The target is a DUF1851 domain-containing protein from Saprospirales: MHSIEPHFRWRDEYMAEQDERSPFYGREYSEFYFENKIYNYLIHPQWDEFGSETLYLKILFVDYERGYAIIELIGEWNDTLNNDMGCLKDELLDLLQGEGIRYFLLIMENVLNFHGSDDSYYEAFVEDLDEEEGWCCFLNLRQHLSDEMEAHDLHEHIYFGAPFNELNWRPQKPLHLFLQIKEKIRAMDEPVYFLD

The starting design is an 80-residue minibinder: LPRKYRIVLQVAEQIADAMSPADRELLMEYYNVFASLLASENATQQEKEDVYELLRDYIYDWLRNDGGGLAEEYLAALAQ

Co-folded model of the target and the binder:
């Protein structure tokens, strides 16, 4: 777990610690001192804490002009233990939405467990996005998490599932990943005329 | 369909088999998103241009490194 670091290839274009509109503005990261933990496992110092004992994240890219943010997560999403959705909304999502972000791409491949409660924080967050014709999408979600999230009716609020899984996103540019996902979501609602 | 869009789609189709599997996978991802946007009635012109430029530049980079001198011919075709 300590060898897993957030995606670094977009840092030439965006760093949250240098973005005055980001909640992580001004943070400094040690190359040598591993202090954050998920239970008894040290995690890479590049991951940001936001108030959870089990879930960490990194804002990989924000495009305020187009209104999208790409966020990578690691650990355990535990709404019961930490109120993780509530904390995430309060400490990050509402702040970015207040700056005009309405498309949220959450990369979930390193989130190993999910413990849900009710969906009220998810519904509240998405209702605000719907007013701006935005959305939130979970990418590369593990199957057992997908099953658990459906059991909590989260699929009524968040896009996830087969069309958004097994994506080879790391070699892509942020803009391409965003437009790929936006097109997948748009295509769910309308017919597509085939080229050739 | 604008000539520049047709050229990048045609060149992508022509070079795909010569690419490594990893390069081809990414090329086809750009190609498929672009083709879907072109078929959409609700995609914006800016979104089409954005993906065009990503596909255009990816093809150029590959041709420059592996295309045996075809990169400049490709750019000349796009400029017409």
């Amino acid at each position: 777990m300590h060898s897993i670091e957030p995606h670094f290839r977009w840092r030439d274009e965006y760093m949250a610690e240098q973005d005055e509109r980001s909640p992580f503005y001004g943070r400094e990261y040690s190359e040598f001192y591993f202090e954050n933990k998920i239970y008894n496992y040290l995690i890479h110092p590049q991951w940001d804490e936001f108030g959870s004992e089990t879930l960490y994240l990194k804002i990989l890219f924000v495009d305020y002009e187009r209104g999208y943010a790409i966020i990578e997560l690691i650990g355990e999403w535990n709404d019961t233990l930490n109120n993780d959705m509530g904390c995430l909304k309060d400490e990050l999502l509402d702040l970015l939405q207040g700056e005009g972000i309405r498309y949220f791409l959450l990369i979930m491949e390193n989130v190993l467990n999910f413990h849900g409660s009710d969906d009220s924080y998810y519904e509240a967050f998405v209702e605000d996005l719907d007013e701006e014709e935005g959305w939130c999408c979970f990418l590369n979600l593990r199957q057992h998490l997908s099953d658990e999230m459906e059991a909590h009716d989260l699929h009524e609020h968040i896009y996830f599932g087969a069309p958004f899984n097994e994506l080879n996103w790391r070699p892509q540019k942020p803009l391409h990943l965003f437009l790929q996902i936006k097109e997948k979501i748009r295509a769910m609602d309308e017919p597509v005329y085939f080229l050739d | 369909l604008p000539r520049k869009y047709r050229i990048v789609l045609q060149v992508a189709e022509q070079i795909a088999d010569a690419m490594s599997p990893a390069d081809r996978e990414l090329l086809m991802e750009y190609y498929n998103v672009f083709a879907s946007l072109l078929a959409s009635e609700n995609a914006t012109q800016q979104e089409k241009e954005d993906v065009y430029e990503l596909l255009r530049d990816y093809i150029y980079d590959w041709l420059r490194n592996d295309g045996g001198g075809l990169a400049e011919e490709y750019l000349a075709a796009l400029a017409q």

The site centres on a target helix that includes L175, H176, L179, Q180, K182, E183 and R186, with loop residues such as R66, K173 and E190 around it. The binder meets it with helices 2 and 3 and the loop joining them. Every structure and change in binding described here is computed, and none has been measured. Each trial alters the parent sequence, meaning the best design up to that point.

Trial 1 makes the substitution L26S in binder helix 2, where the leucine only grazes target P171 and Q172. In the prediction, L26S appears detrimental to binding, and the parent sequence stands. The variant has no reliable placement on the target, so its contacts cannot be read. Even a light nonpolar touch may help seat the helix, and serine is probably too short and polar to supply it.

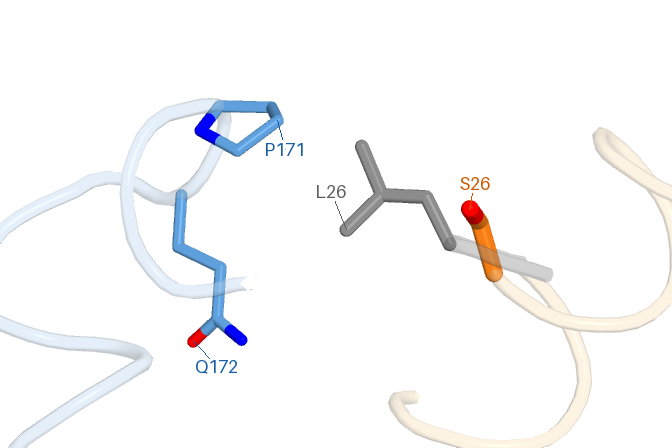
L26S beside target P171 and Q172, with the old side chain in gray, the new one in orange and target residues in blue. These views use one predicted model apiece and draw its polar contacts as dashes; the text follows the consensus of the predictions, so the two can differ.

Trial 2 is E47W, in helix 3. The glutamate rests against target L179 and forms a salt bridge with K182. It seems that E47W, when placed in the parent sequence, is unfavorable to predicted binding, so it is dropped. No dependable pose emerges. Tryptophan could in principle cover a leucine, but it cannot pair with a lysine's charge as glutamate does, which is a likely cost.

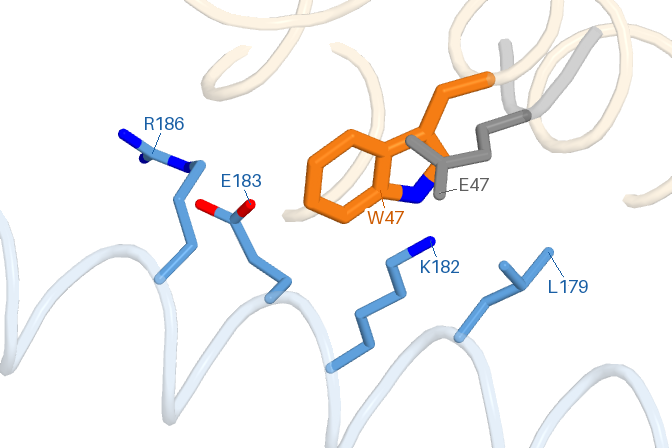
E47W with target L179, K182, E183 and R186.

Trial 3 combines E29L/A35M/S40Q. Binder E29 hydrogen-bonds to target Q180 and binder S40 to target R186, while A35 has no lasting contact. As for these substitutions, the binder ends up with worse modelled binding, and none is kept. The complex is too uncertain to inspect. Leucine cannot make the side-chain hydrogen bond to Q180, but its effect cannot be separated from the other two.

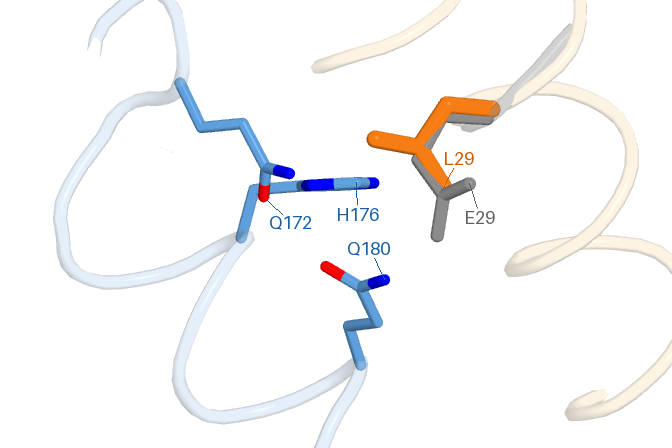
E29L, overlaid on the parent's pose, with target Q172, H176 and Q180.

Trial 4 pairs E25T/D50Y. Binder E25 brushes target N168, whereas D50, in helix 3, forms a salt bridge with target R66 and leans on L175. Carrying E25T/D50Y, the binder is predicted to bind worse than the parent sequence, which stays. Its position on the target is unresolved. Losing the charge partner of R66 is a plausible cause, though E25T may contribute.

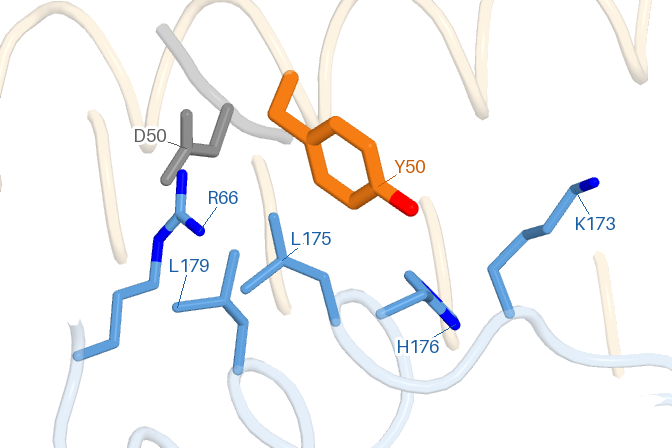
D50Y with target R66, K173, L175, H176 and L179.

Trial 5 moves to the loop between helices 2 and 3 with N42R, replacing an asparagine that hydrogen-bonds to target E190. The computed result for N42R is greatly improved binding, and this variant becomes the parent sequence. R42 gives up that hydrogen bond and lies against target R186. Arginines can stack despite their like charges, especially with acidic groups nearby, so the longer side chain may help by covering more of this end of the site.

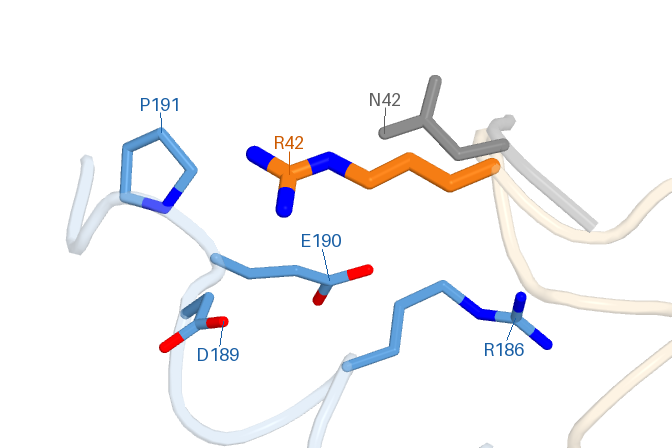
N42R with target R186, D189, E190 and P191.

Trial 6 tries L26F. In the current parent sequence, L26 sits against target P171 and Q172. If L26F is introduced, the predicted verdict for binding is severe impairment, so leucine remains. No trustworthy pose is available. With both serine and phenylalanine faring worse, the position seems to need leucine's particular size and shape as well as its nonpolar character.

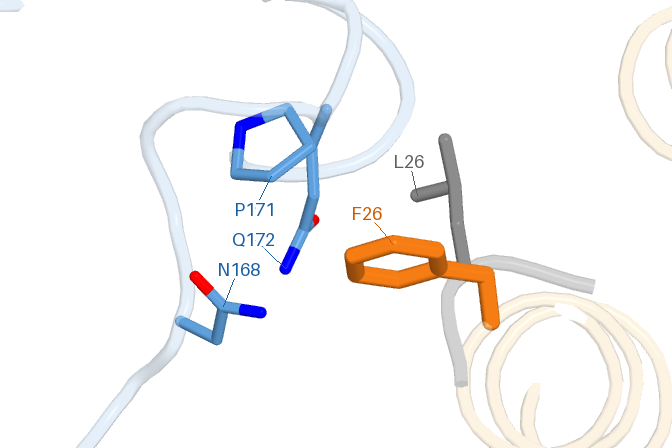
L26F with target N168, P171 and Q172.

Trial 7 is L37E, at a helix 2 leucine that lies against target E183. L37E appears highly detrimental to modelled binding and is discarded. The binder cannot be placed with confidence, but the chemistry suggests a reason. Leucine can rest on the hydrocarbon stem of E183, whereas another glutamate would bring negative charges together.

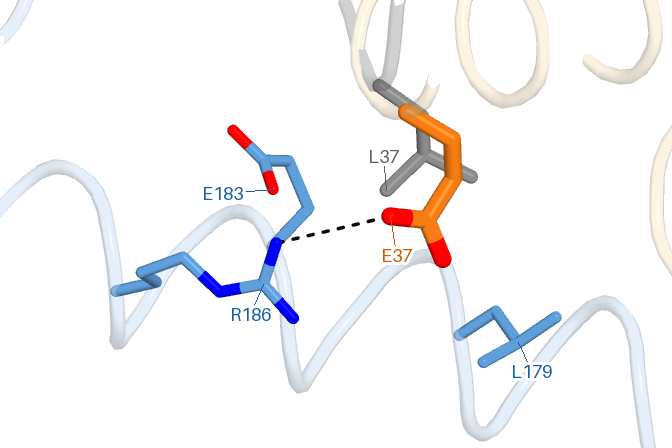
L37E with target L179, E183 and R186.

Trial 8 makes D50V, changing only the aspartate that pairs with target R66 and touches L175. Placed in the parent sequence, D50V seems strongly unfavorable to predicted binding, and it is not retained. There is no clear bound arrangement to examine. Valine might suit L175 but, like the tyrosine tried earlier, offers R66 no negative charge, which points to the salt bridge as the important feature.

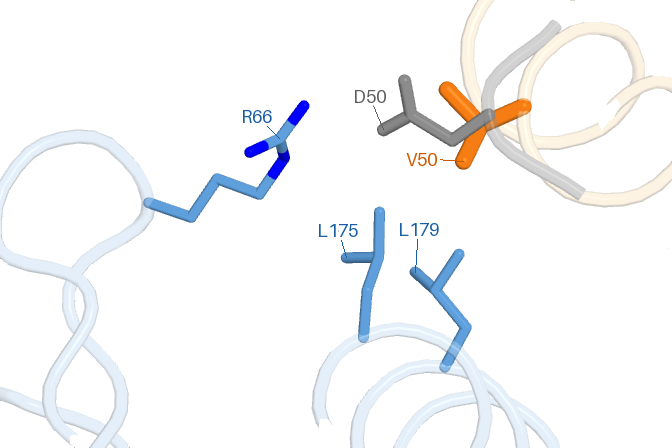
D50V with target R66, L175 and L179.

Trial 9 joins S36Y/E47R. Binder S36 touches and hydrogen-bonds to target E183, while E47 rests on target L179 and now forms salt bridges with K182 and R186. As for this pair, the binder ends up with far worse computed binding, leaving the parent sequence unchanged. The pose is uncertain. Arginine at 47 would probably be repelled by the glutamate's former partners, although the bulky tyrosine could also interfere.

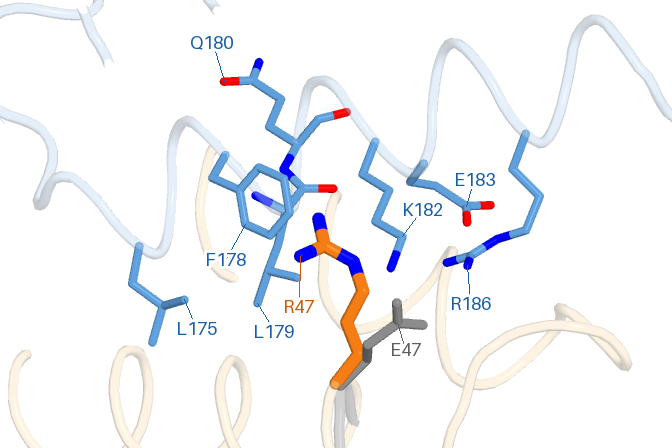
E47R, overlaid on the parent's pose, with target residues including L179, K182 and R186.

Trial 10 introduces S40N/A71R. In this parent sequence, loop residue S40 only skims target E183 and R186, and A71 in helix 4 has no regular target partner. With S40N/A71R, the binder is expected to bind much like the parent sequence, which is retained. N40 touches and hydrogen-bonds to target E183, R71 stays out of contact, and binder E29 switches its hydrogen bond from target Q180 to Q172. A new hydrogen bond need not bring a net gain, perhaps because exposed polar groups are already satisfied by water.

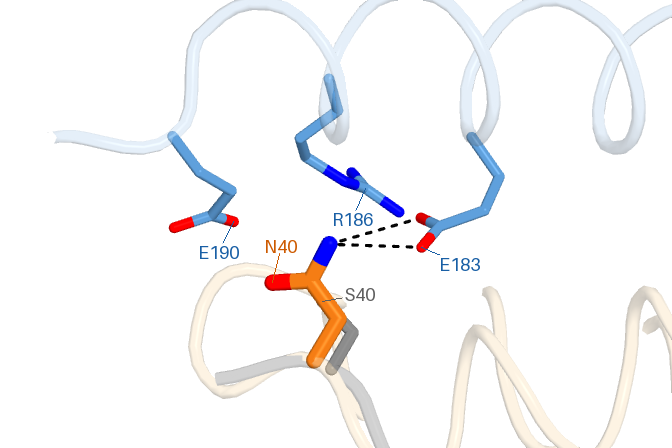
S40N with target E183, R186 and E190.

Trial 11 is E29N, in helix 2. The glutamate hydrogen-bonds to target Q180 and has a backbone hydrogen bond with target H176. The prediction for E29N is improved binding, and it joins R42 in the parent sequence. N29 keeps the bond to Q180 and settles against H176. The shorter, neutral amide may fit more snugly while preserving the polar contact that leucine could not offer.

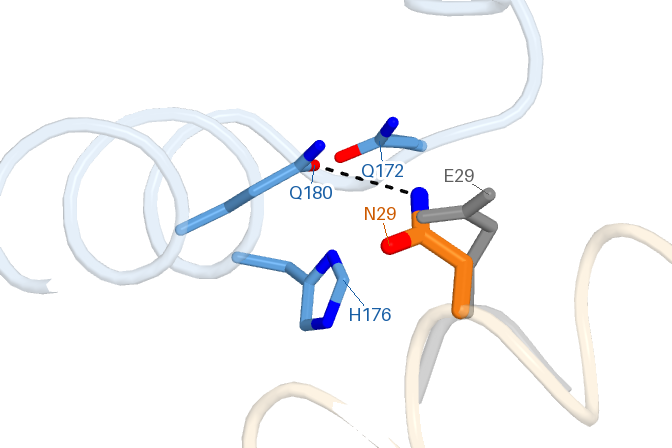
E29N with target Q172, H176 and Q180.

Trial 12 changes three helix 2 residues with Y30F/V33T/S36K. Y30 lies against target H176, V33 against H176 and Q180, and S36 touches and hydrogen-bonds to E183. If these are introduced, the computed verdict for binding is impairment, so all are set aside. F30 and T33 preserve the packing, and T33 adds a hydrogen bond to H176, but K36 loses the E183 contact and approaches target K184. Repulsion between the lysines is one possible cause, and burying a polar group at 33 is another.

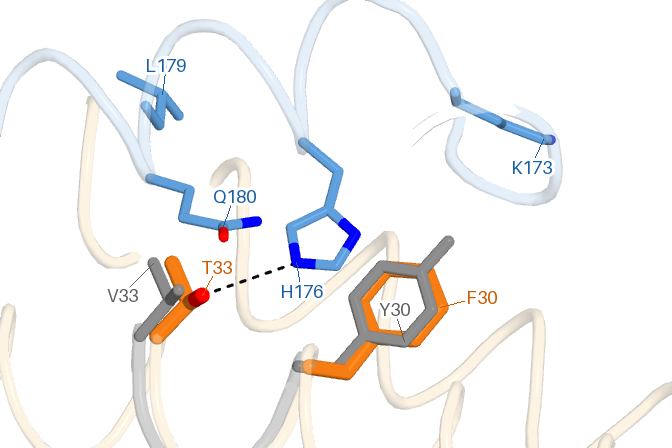
V33T and Y30F with target K173, H176, L179 and Q180.

Trial 13 pairs E41P/Y60R. Loop residue E41 just reaches target E190, and Y60 in helix 3 makes no consistent contact. E41P/Y60R appears beneficial to predicted binding, and both substitutions are carried forward. P41 rests on E190, while R60 still has no target partner. Binder S40 gains a hydrogen bond to target E183 as S36 lets go of it, and N29 loses its packing against target H176. Proline may stiffen the loop and relieve repulsion from E190, but the trial does not isolate it.

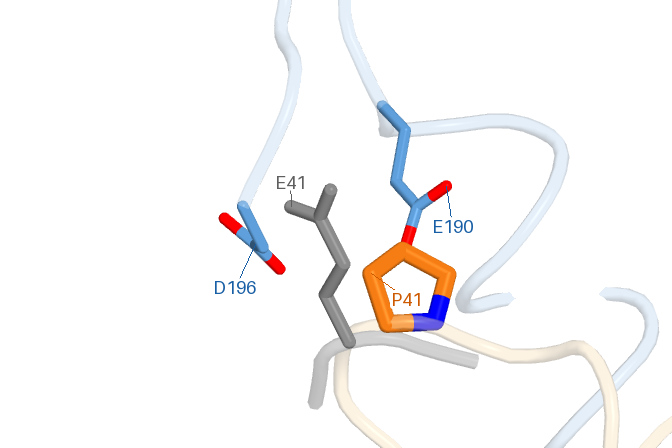
E41P with target E190 and D196.

Trial 14 makes V33Y, at the valine nestled against target H176 and Q180. It seems that V33Y, in the parent sequence, is very unfavorable to modelled binding, and valine stays. The variant finds no convincing pose. The space here probably suits a small nonpolar side chain, and a tyrosine ring could hold the helices apart.

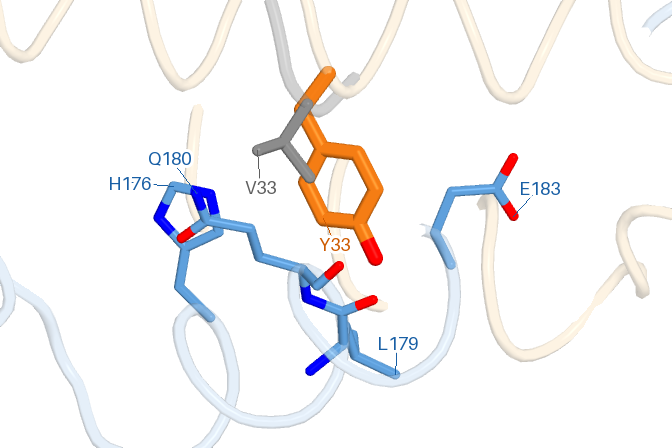
V33Y with target H176, L179, Q180 and E183.

Trial 15 combines Y30H/S40A/L54P. Y30 touches target H176, S40 hydrogen-bonds to target E183, and L54 lies across target K173, L175 and H176. As for this set, the binder ends up binding far worse in the prediction, and nothing is kept. The new contacts cannot be established. Proline lacks the backbone NH that a helix uses for hydrogen bonding, so L54P may distort helix 3, though the other substitutions could share the blame.

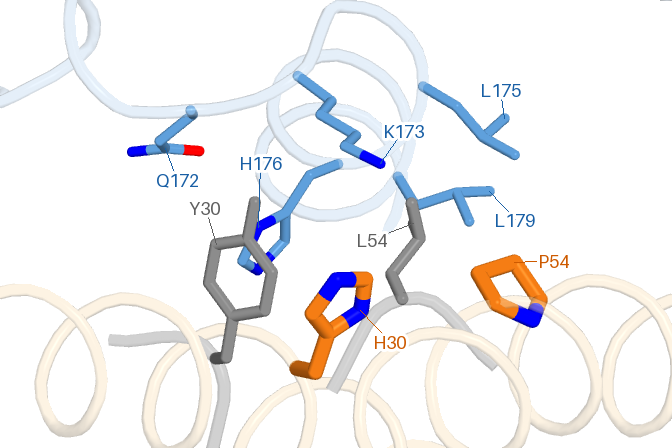
L54P and Y30H with target Q172, K173, L175, H176 and L179.

Trial 16 is V33H/L37H, replacing the valine against target H176 and Q180 and the leucine against target E183. Carrying both histidines, the binder is predicted to bind far worse than the parent sequence, which stands. Yet H33 touches target H176, L179 and Q180, hydrogen-bonding to H176 and to the backbone of the latter two. H37 still meets E183, while binder E25 loses a hydrogen bond to target N168. These contacts do not explain so large a drop, although stripping water from the polar rings may be costly.

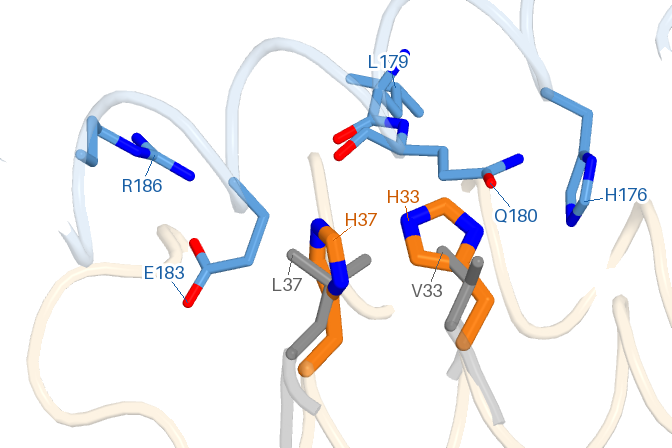
V33H and L37H with target H176, L179, Q180, E183 and R186.

Trial 17 alters helix 3 with V51S/Y52R/L55F. V51 rests on target L179, and neither Y52 nor L55 has a persistent contact. The modelled result for V51S/Y52R/L55F is improved binding, and all three enter the parent sequence. S51 only grazes L179, R52 and F55 remain off the interface, and binder N29 gains a hydrogen bond to target H176. The substituted residues' contacts do not account for the gain. The helices may sit a little differently, but no single substitution can take the credit.

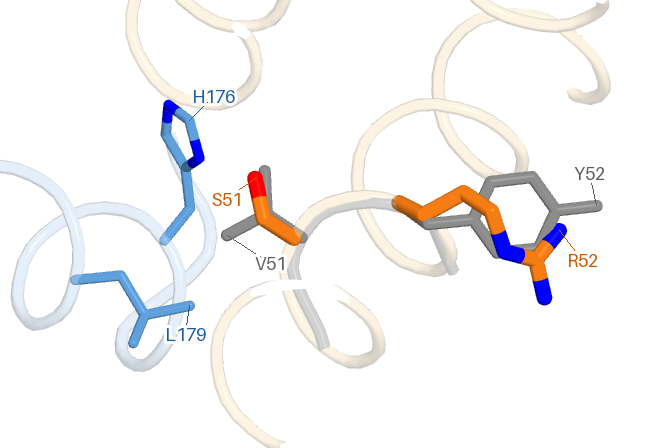
V51S and Y52R with target H176 and L179.

The best design overall carries E29N/E41P/N42R/V51S/Y52R/L55F/Y60R. Its interface is modelled with confidence, and it is predicted to bind far better than the starting design. Its sequence is: LPRKYRIVLQVAEQIADAMSPADRELLMNYYNVFASLLASPRATQQEKEDSRELFRDYIRDWLRNDGGGLAEEYLAALAQ

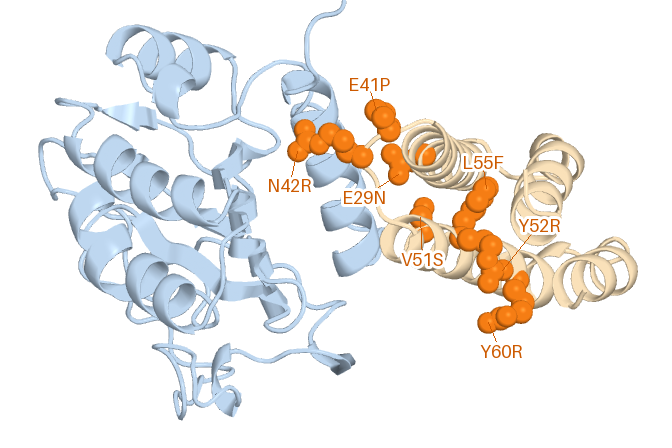
The final complex, with the target in pale blue, the binder in pale orange and side chains that differ from the start as orange spheres.

Against this target, the predictions favor acidic side chains at binder positions 47 and 50, where E47 pairs with target K182 and R186, and D50 with target R66. Beside them they favor nonpolar side chains of matching size: L26 on target P171, V33 on H176 and Q180, and L37 on E183. Binder Y30 and L54 complete the packing around target H176, though neither is tested alone.

Position 29 does best with a short neutral amide that hydrogen-bonds to target H176 and Q180. In the binder's loop, arginine at 42 gives the largest predicted gain and ends up against target R186 and E190, accompanied by P41 on E190 and the small polar S40 bonded to E183. P41, S51, R52, F55 and R60 are supported only in the combinations in which they arrive.

The predictions argue against removing or reversing the charges at 47 and 50, placing like charges face to face, shrinking or enlarging L26, putting bulky or polar residues at 33 and 37, and probably introducing proline within helix 3.